Mutating a minibinder against a Streptomyces LysM repeat protein

The target is a LysM repeat protein from Streptomyces, and the sequence used here may be just one domain of it.

Target sequence: MTTNTANITHYTVKSGDTLTAIAARFGTTVEQLVKWNNIPNPDLIKVGQQLIVARADSPQETRYTGPVR

The binder is a helical minibinder of 79 residues.

Starting binder sequence: SIYDRIAGLIDRMIRIVEEGGDVDDVFAEFADFVERNPIDEETFILINNATNAVNYAKTREERLAKLRELRELPRRRAQ

Computed backbone of the complex, before any changes:
């Protein structure tokens, strides 16, 4: 498997969002969001803040290699 | 070049902070920039980390220091 530089998925914080809800939506954890985004306090996110919510190279998937179908 | 446009973005952010502007305006500048300008993931992460650091900084001087550190990074990567 070829390891590539990862693409990231980013998300703009909206009114009423929490890291818990964002983590659940994108299939990750609050701990991981804190790590990726260097958030010292998970309760202090602001509307308009950009969050990294996925990094494709963290788990290696078969997205672009050898599709069986 | 994209690096010149990144430098311009950072200069606008610095101006916002120097003028006592809201951190929300710093976030808006970054969001507008990425909508208009494709940047690679490494660059996105660097700028995003700096804008988050501005959000959590205690003083205007600390905010400016973070942005000025960021201002130097595009110059190094443009080589």
């Amino acid at each position: 498997m070829t390891t590539n530089t990862a693409n990231i998925t980013h998300y703009t914080v909206k009114s009423g969002d929490t890291l818990t809800a964002i983590a659940a939506r994108f299939g990750t954890t609050v701990e991981q969001l804190v790590k990726w985004n260097n958030i010292p306090n998970p309760d202090l996110i602001k509307v308009g803040q950009q969050l990294i919510v996925a990094r494709a190279d963290s788990p290696q998937e078969t997205r672009y290699t050898g599709p069986v179908r | 070049s994209i690096y010149d446009r990144i430098a311009g973005l950072i200069d606008r952010m610095i101006r916002i902070v120097e003028e006592g502007g809201d951190v929300d305006d710093v976030f808006a500048e970054f969001a507008d920039f990425v909508e208009r300008n494709p940047i690679d993931e490494e660059t996105f992460i660097l700028i995003n980390n700096a804008t988050n650091a501005v959000n959590y900084a205690k003083t205007r001087e600390e905010r400016l220091a973070k942005l000025r550190e960021l201002r130097e990074l595009p110059r190094r990567r443009a080589q």

The site takes in the target's strand residues I8, H10 and G48 to I52, the helix residue N37, and the loop from N38 to V47. At the start, the binder's helix 2 sets D24, F27 and F30 against target K46 to Q50. Helix 3 crosses the site with F44 near one end, N48 and N52 in the middle and Y56 at the other end. All structures and outcomes here are computed, and no affinity has been measured.

In trial 1, the binder is altered by F27M/N55A, and its predicted grip on the target tightens. M27, on helix 2, lies against target K46, G48 and Q49 just as the phenylalanine did, so a ring seems unnecessary. On helix 3, N55 rested on target K46, which A55 only grazes. Elsewhere, binder V34 reaches target H10, I47 meets Q50 and T51 hydrogen-bonds to the Q50 backbone, while binder F30 loses its packing on Q50 and N49 its bond to N38. The pair may let the helices settle more snugly, and both mutations are kept.

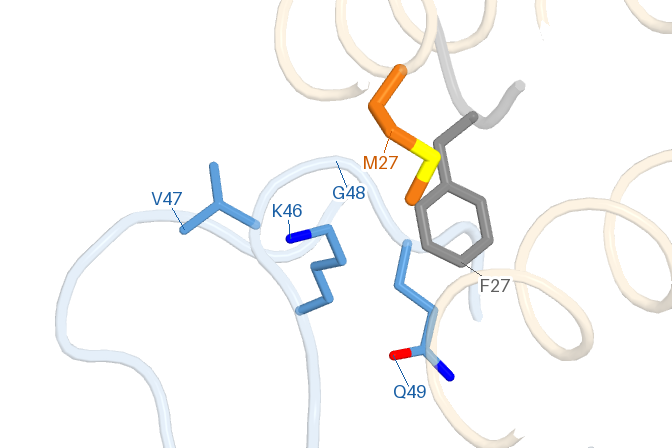
F27M beside target K46, V47, G48 and Q49, with the old side chain gray, the new one orange and target residues blue. Here and below, any dashes link polar atoms that lie close in one sampled model; only those that persist from model to model count as bonds in the text.

The thing to know about trial 2, F44Q/Y56N, is that it greatly weakens the predicted interaction. Binder F44 covered target I8, H10 and Q50 to I52. Binder Y56 lay on target I39, P40, L44 and Q49, hydrogen-bonding to Q49 and the L44 backbone. The variant has no reliable pose, plausibly because small amides cannot cover these largely nonpolar patches.

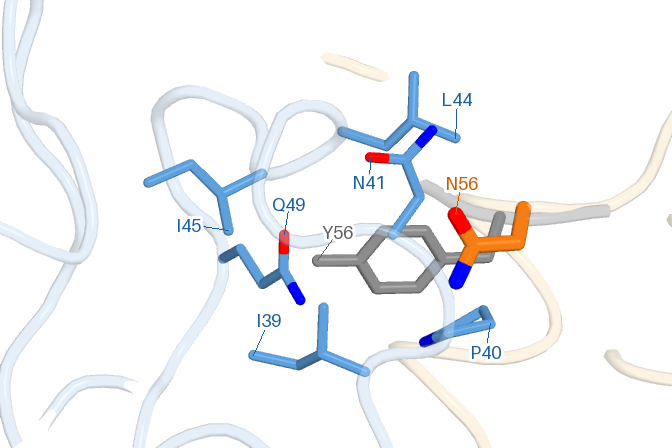
Y56N with target I39, P40, L44 and Q49.

Upon D32A/E41A/T43S/K66R in trial 3, the complex is predicted to form more readily. Only binder position 41, early in helix 3, has steady target contacts. The glutamate touched I8 and formed a salt bridge with target R55, whereas the alanine sits against target A6 and I8. That salt bridge appears dispensable, though no single mutation can take the credit. All four carry forward.

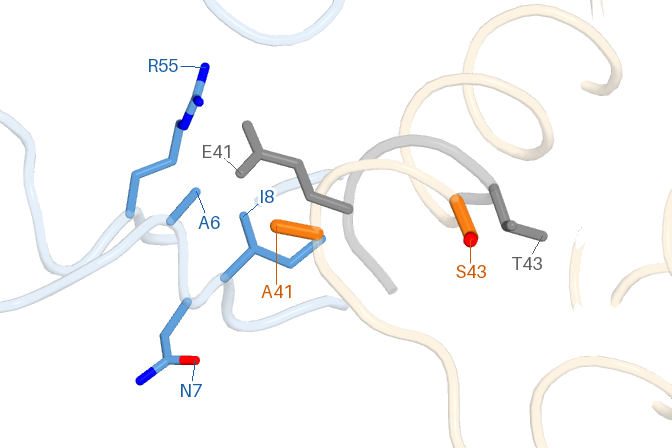
E41A and T43S with target A6, I8 and R55.

In trial 4, the binder bearing F30L/Y56S is expected to stick far worse than the best design so far, and it cannot be placed with confidence. Binder F30 only brushed target Q50, though it may support the fold. Serine at 56 is the likelier problem, since it keeps a hydroxyl but lacks the ring that covers target P40 and carries that hydroxyl out to its partners.

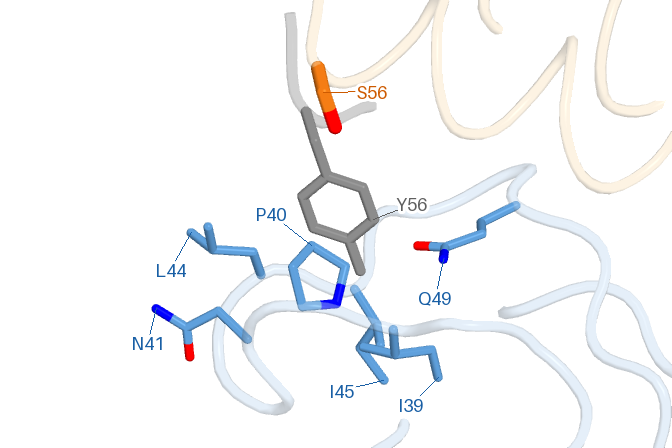
Y56S with target I39, P40, L44 and Q49.

Per the model, M27R/A41E in trial 5 sharply lowers affinity, leaving no dependable pose. Earlier designs tolerated glutamate at binder position 41, so suspicion falls on R27. It puts a positive charge where methionine lay against target K46, and the two may repel.

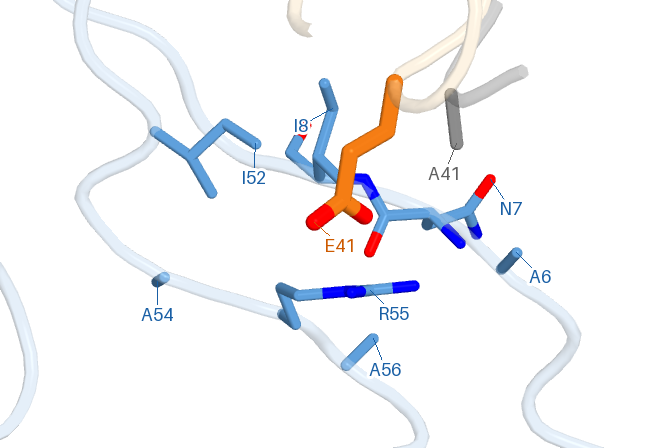
A41E laid onto the earlier design's pose, near target A6, I8 and R55.

Trial 6 evaluates A31Y/N49T, and the result is a much looser predicted binder than the best design so far. Binder A31, on helix 2, sat just within reach of target T12, G48 and Q50, so a tyrosine may not fit. Binder N49 had no steady contact, but beta-branched threonine could unsettle helix 3. With no convincing pose, either remains possible.

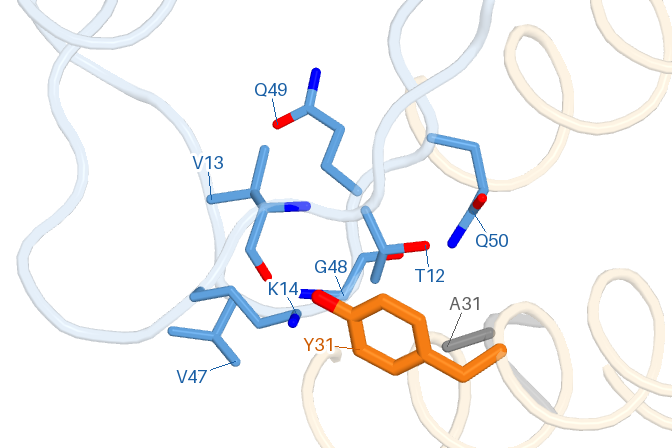
A31Y laid onto the earlier design's pose, near target T12, G48 and Q50.

Trial 7 alters the binder by D11Q/E19A/A28L, and its modelled grip loosens drastically, with no trustworthy pose. Binder D11 and E19 on helix 1 and A28 on helix 2 had no lasting hold on the target, so the contacts do not explain this.

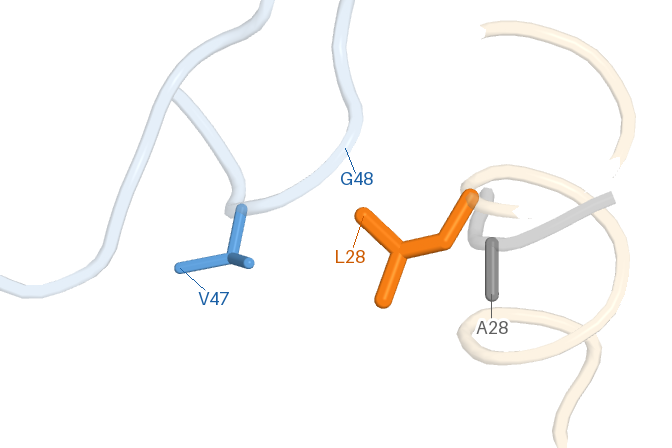
A28L with target V47 and G48.

A41F/F44Y, in trial 8, greatly weakens the computed interaction, and the pose becomes uncertain. Both mutations add bulk beside target I8. The phenylalanine may crowd the spot that binder A41 filled, or the new hydroxyl at 44 may lack a partner in the patch around target H10 and I52.

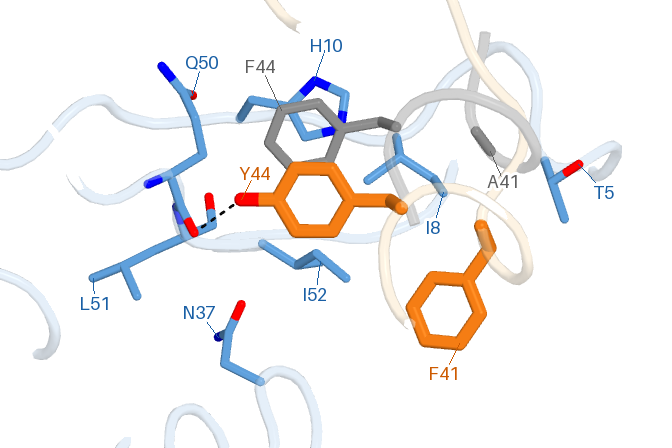
F44Y and A41F with target I8, H10, Q50 and I52.

With D11Q/I39L/N49A in trial 9, the modelled complex forms more readily. None of these binder positions holds the target steadily before or after, so any benefit is probably indirect. Alanine favors a helix more than asparagine does, and A49 might steady helix 3. All three are kept, and D11Q now looks an unlikely culprit for trial 7.

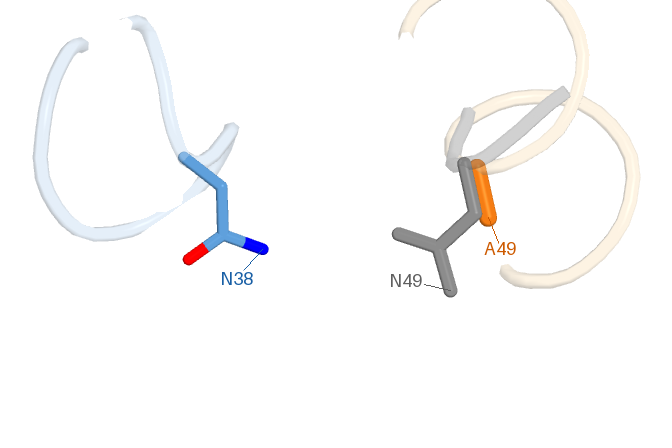
N49A beside target N38.

The binder bearing N48H/Y56F, in trial 10, is predicted to stick worse than the best design so far, though it retains a pose. Binder H48 still bonds to target N37 and touches I52, but loses asparagine's hydrogen bond to the Q50 backbone. Binder F56 still covers target I39, P40 and L44, but without the hydroxyl it bonds to neither the L44 backbone nor Q49. Binder F44 also slips from target L51 and I52 toward I8, and binder I47 leaves Q50. The lost hydrogen bonds probably matter, although the cost cannot be divided between the two mutations.

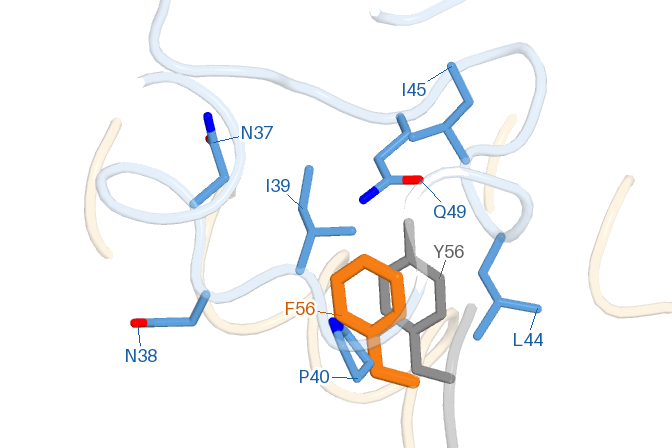
Y56F with target I39, P40, L44 and Q49.

For M27I/F44M in trial 11, the model predicts much lower affinity and offers no reliable pose. Both swaps stay hydrophobic, which points to shape. Branched isoleucine may not lie along target K46 to Q49 as binder M27 did, and methionine lacks the flat face that binder F44 presented to target H10 and I52.

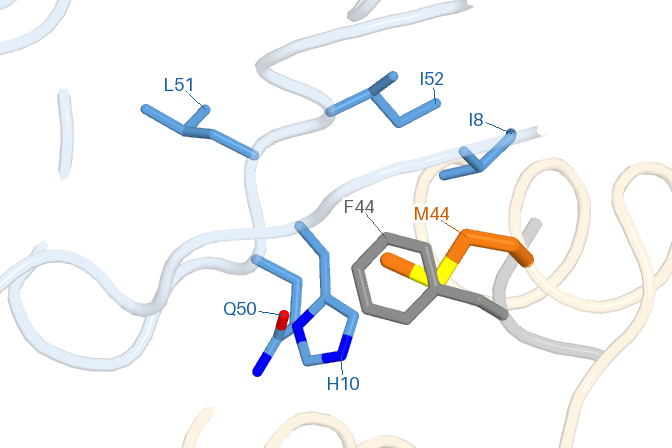
F44M with target I8, H10, Q50 and I52.

Trial 12 tests V34N/F44L, giving a far looser predicted binder with no settled position. Binder V34, on helix 2, leaned on target Q50, and asparagine makes that contact polar. Leucine at 44 is greasy but probably covers less of the target's strands than the ring did.

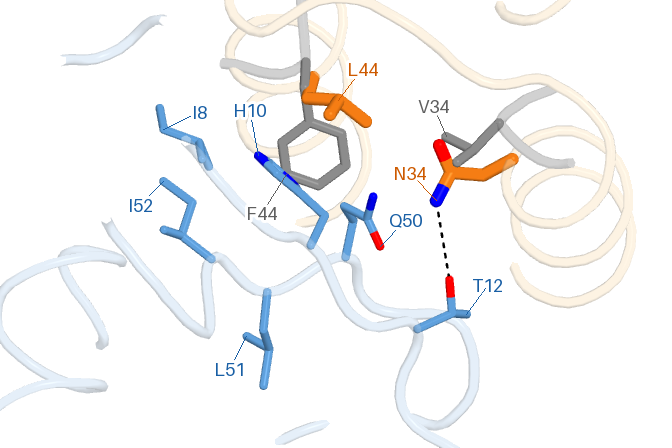
F44L and V34N with target H10, T12, Q50 and I52.

The binder is altered by I47N/N48Y in trial 13, and its predicted grip becomes far looser. Binder I47 packed against target Q50, while binder N48 bridged target N37 and the Q50 backbone. No clear pose emerges, but tyrosine looks too long for that bridge, and asparagine is a poor stand-in for a nonpolar contact.

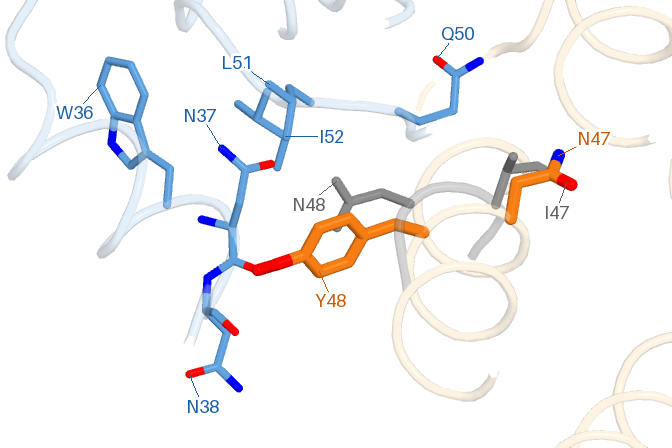
N48Y and I47N with target N37, Q50 and I52.

What to know about A41V/F44M/N48K, in trial 14, is that it severely weakens the modelled interaction and leaves the pose unresolved. Valine adds bulk by target I8, and binder position 44 loses its ring again. Lysine at 48 can donate hydrogen bonds but, unlike the compact amide, cannot accept them. Any of these could contribute.

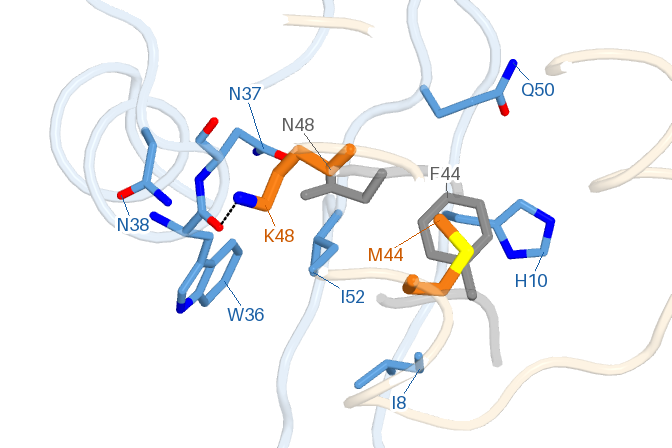
N48K and F44M with target H10, N37, Q50 and I52.

Upon A28D/I47L in trial 15, the complex is expected to form far less readily, with no dependable pose. Binder A28 had no steady contact, but aspartate is a poor helix former. Leucine at 47 branches differently from isoleucine and may fit less well against target Q50. The contacts hardly account for so large a drop.

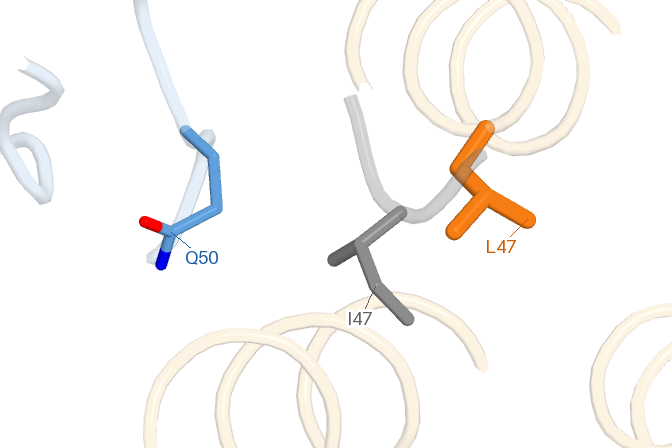
I47L beside target Q50.

In trial 16, the binder bearing F44L/I47V/N52D/A55G is predicted to stick far worse than the best design so far, and its placement is uncertain. Binder N52 bonded to the backbone of target N37 and N38, and aspartate cannot donate a hydrogen bond to a backbone carbonyl. The other mutations trim the packing around target Q50 and put a flexible glycine in helix 3, so there are several plausible causes.

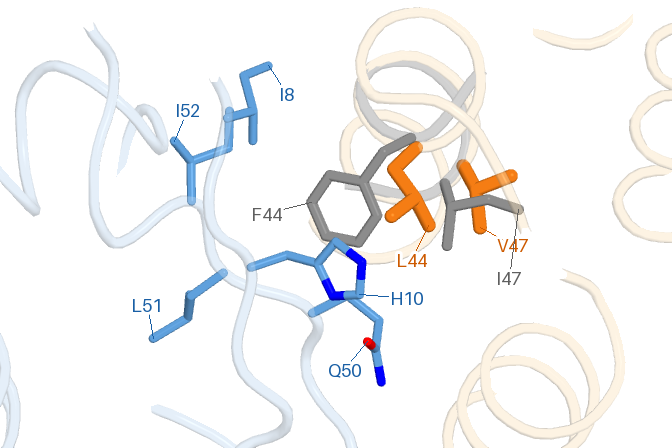
F44L and I47V laid onto the earlier design's pose, with target H10, Q50 and I52.

Per the model, A28L/R63M in trial 17 boosts affinity. Binder L28 now grazes target V47, while position 63 on helix 4 has no steady contact in either form. That light hydrophobic touch may help, though it is a thin explanation. Both mutations are kept. With A28L also tolerated, E19A is the main suspect from trial 7, although the surrounding sequence has changed.

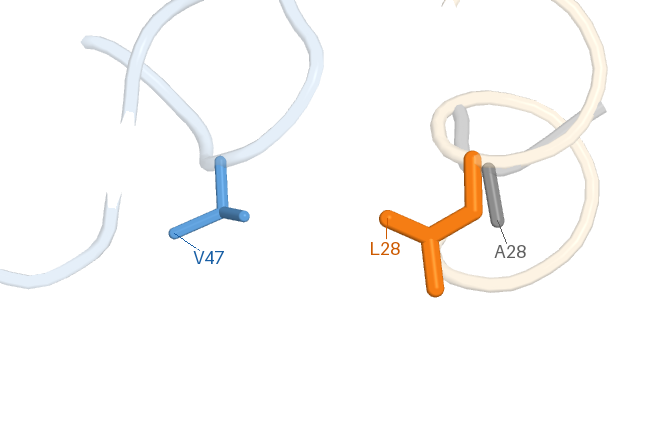
A28L beside target V47.

Trial 18 evaluates D40S/P74A, and the result is a tighter predicted binder than the best design so far. Neither binder position engages the target before or after, so the contacts give no reason. Removing a proline from helix 4 may regularize it, and serine in the loop could cap helix 3. Both carry forward.

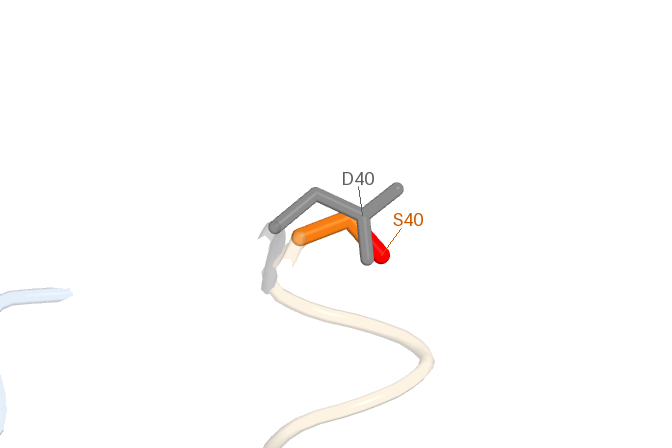
D40S, with no target residue close enough to be drawn.

Trial 19 alters the binder by A31V/I47L/N48L/N52S, which greatly loosens its predicted grip and leaves no convincing pose. Leucine cannot make binder N48's hydrogen bonds, and serine may be too short to reach the target backbone as binder N52 did. Valine at 31 and leucine at 47 also reshape the surface facing target Q50, so the blame may be shared.

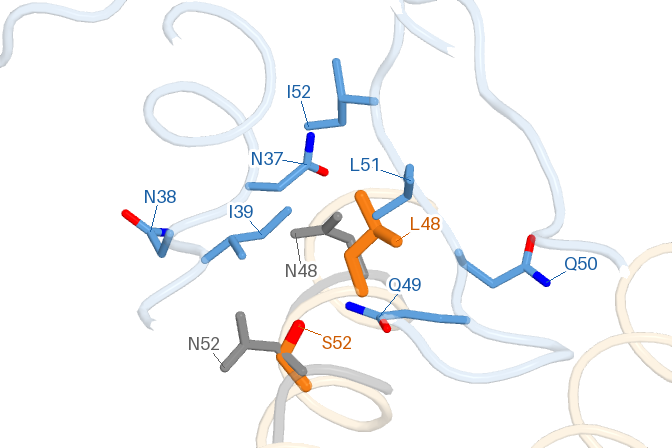
N48L and N52S laid onto the earlier design's pose, with target N37, N38, Q50 and I52.

The best design overall comes from trial 18 and combines the mutations of trials 1, 3, 9, 17 and 18. It is predicted to bind far better than the start, with a confidently modelled interface.

Final binder sequence: SIYDRIAGLIQRMIRIVEEGGDVDDVMLEFAAFVERNPLSAESFILINAATNAVAYAKTREEMLARLRELRELARRRAQ

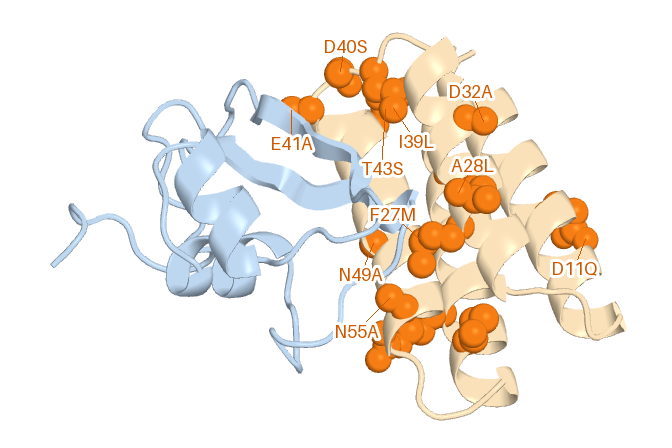
The whole final complex, with the target pale blue, the binder pale orange and side chains that differ from the start as orange spheres.

For this target, the predictions favor a helix with an aromatic residue at each end of its contact face and short polar side chains between them. Binder F44 covers target I8, H10 and Q50 to I52, and binder Y56 covers the loop around P40 while hydrogen-bonding to Q49 and the L44 backbone. In the middle, binder N48 bonds to target N37 and the Q50 backbone, T51 to the Q50 backbone, and N52 to the backbone of N37 and N38. Around these, the favored binder has nonpolar V34 and I47 against target Q50, M27 along target K46 to Q49, and alanine at 31, 41 and 55.

The predictions argue against replacing binder F44, I47, N48, N52 or Y56, even conservatively, and against bulk at 31 or a positive charge facing target K46. Every trial changed several residues, so these are patterns rather than isolated effects. The predicted gains came from leaving that central set intact while adjusting the rim of the interface and the scaffold behind it.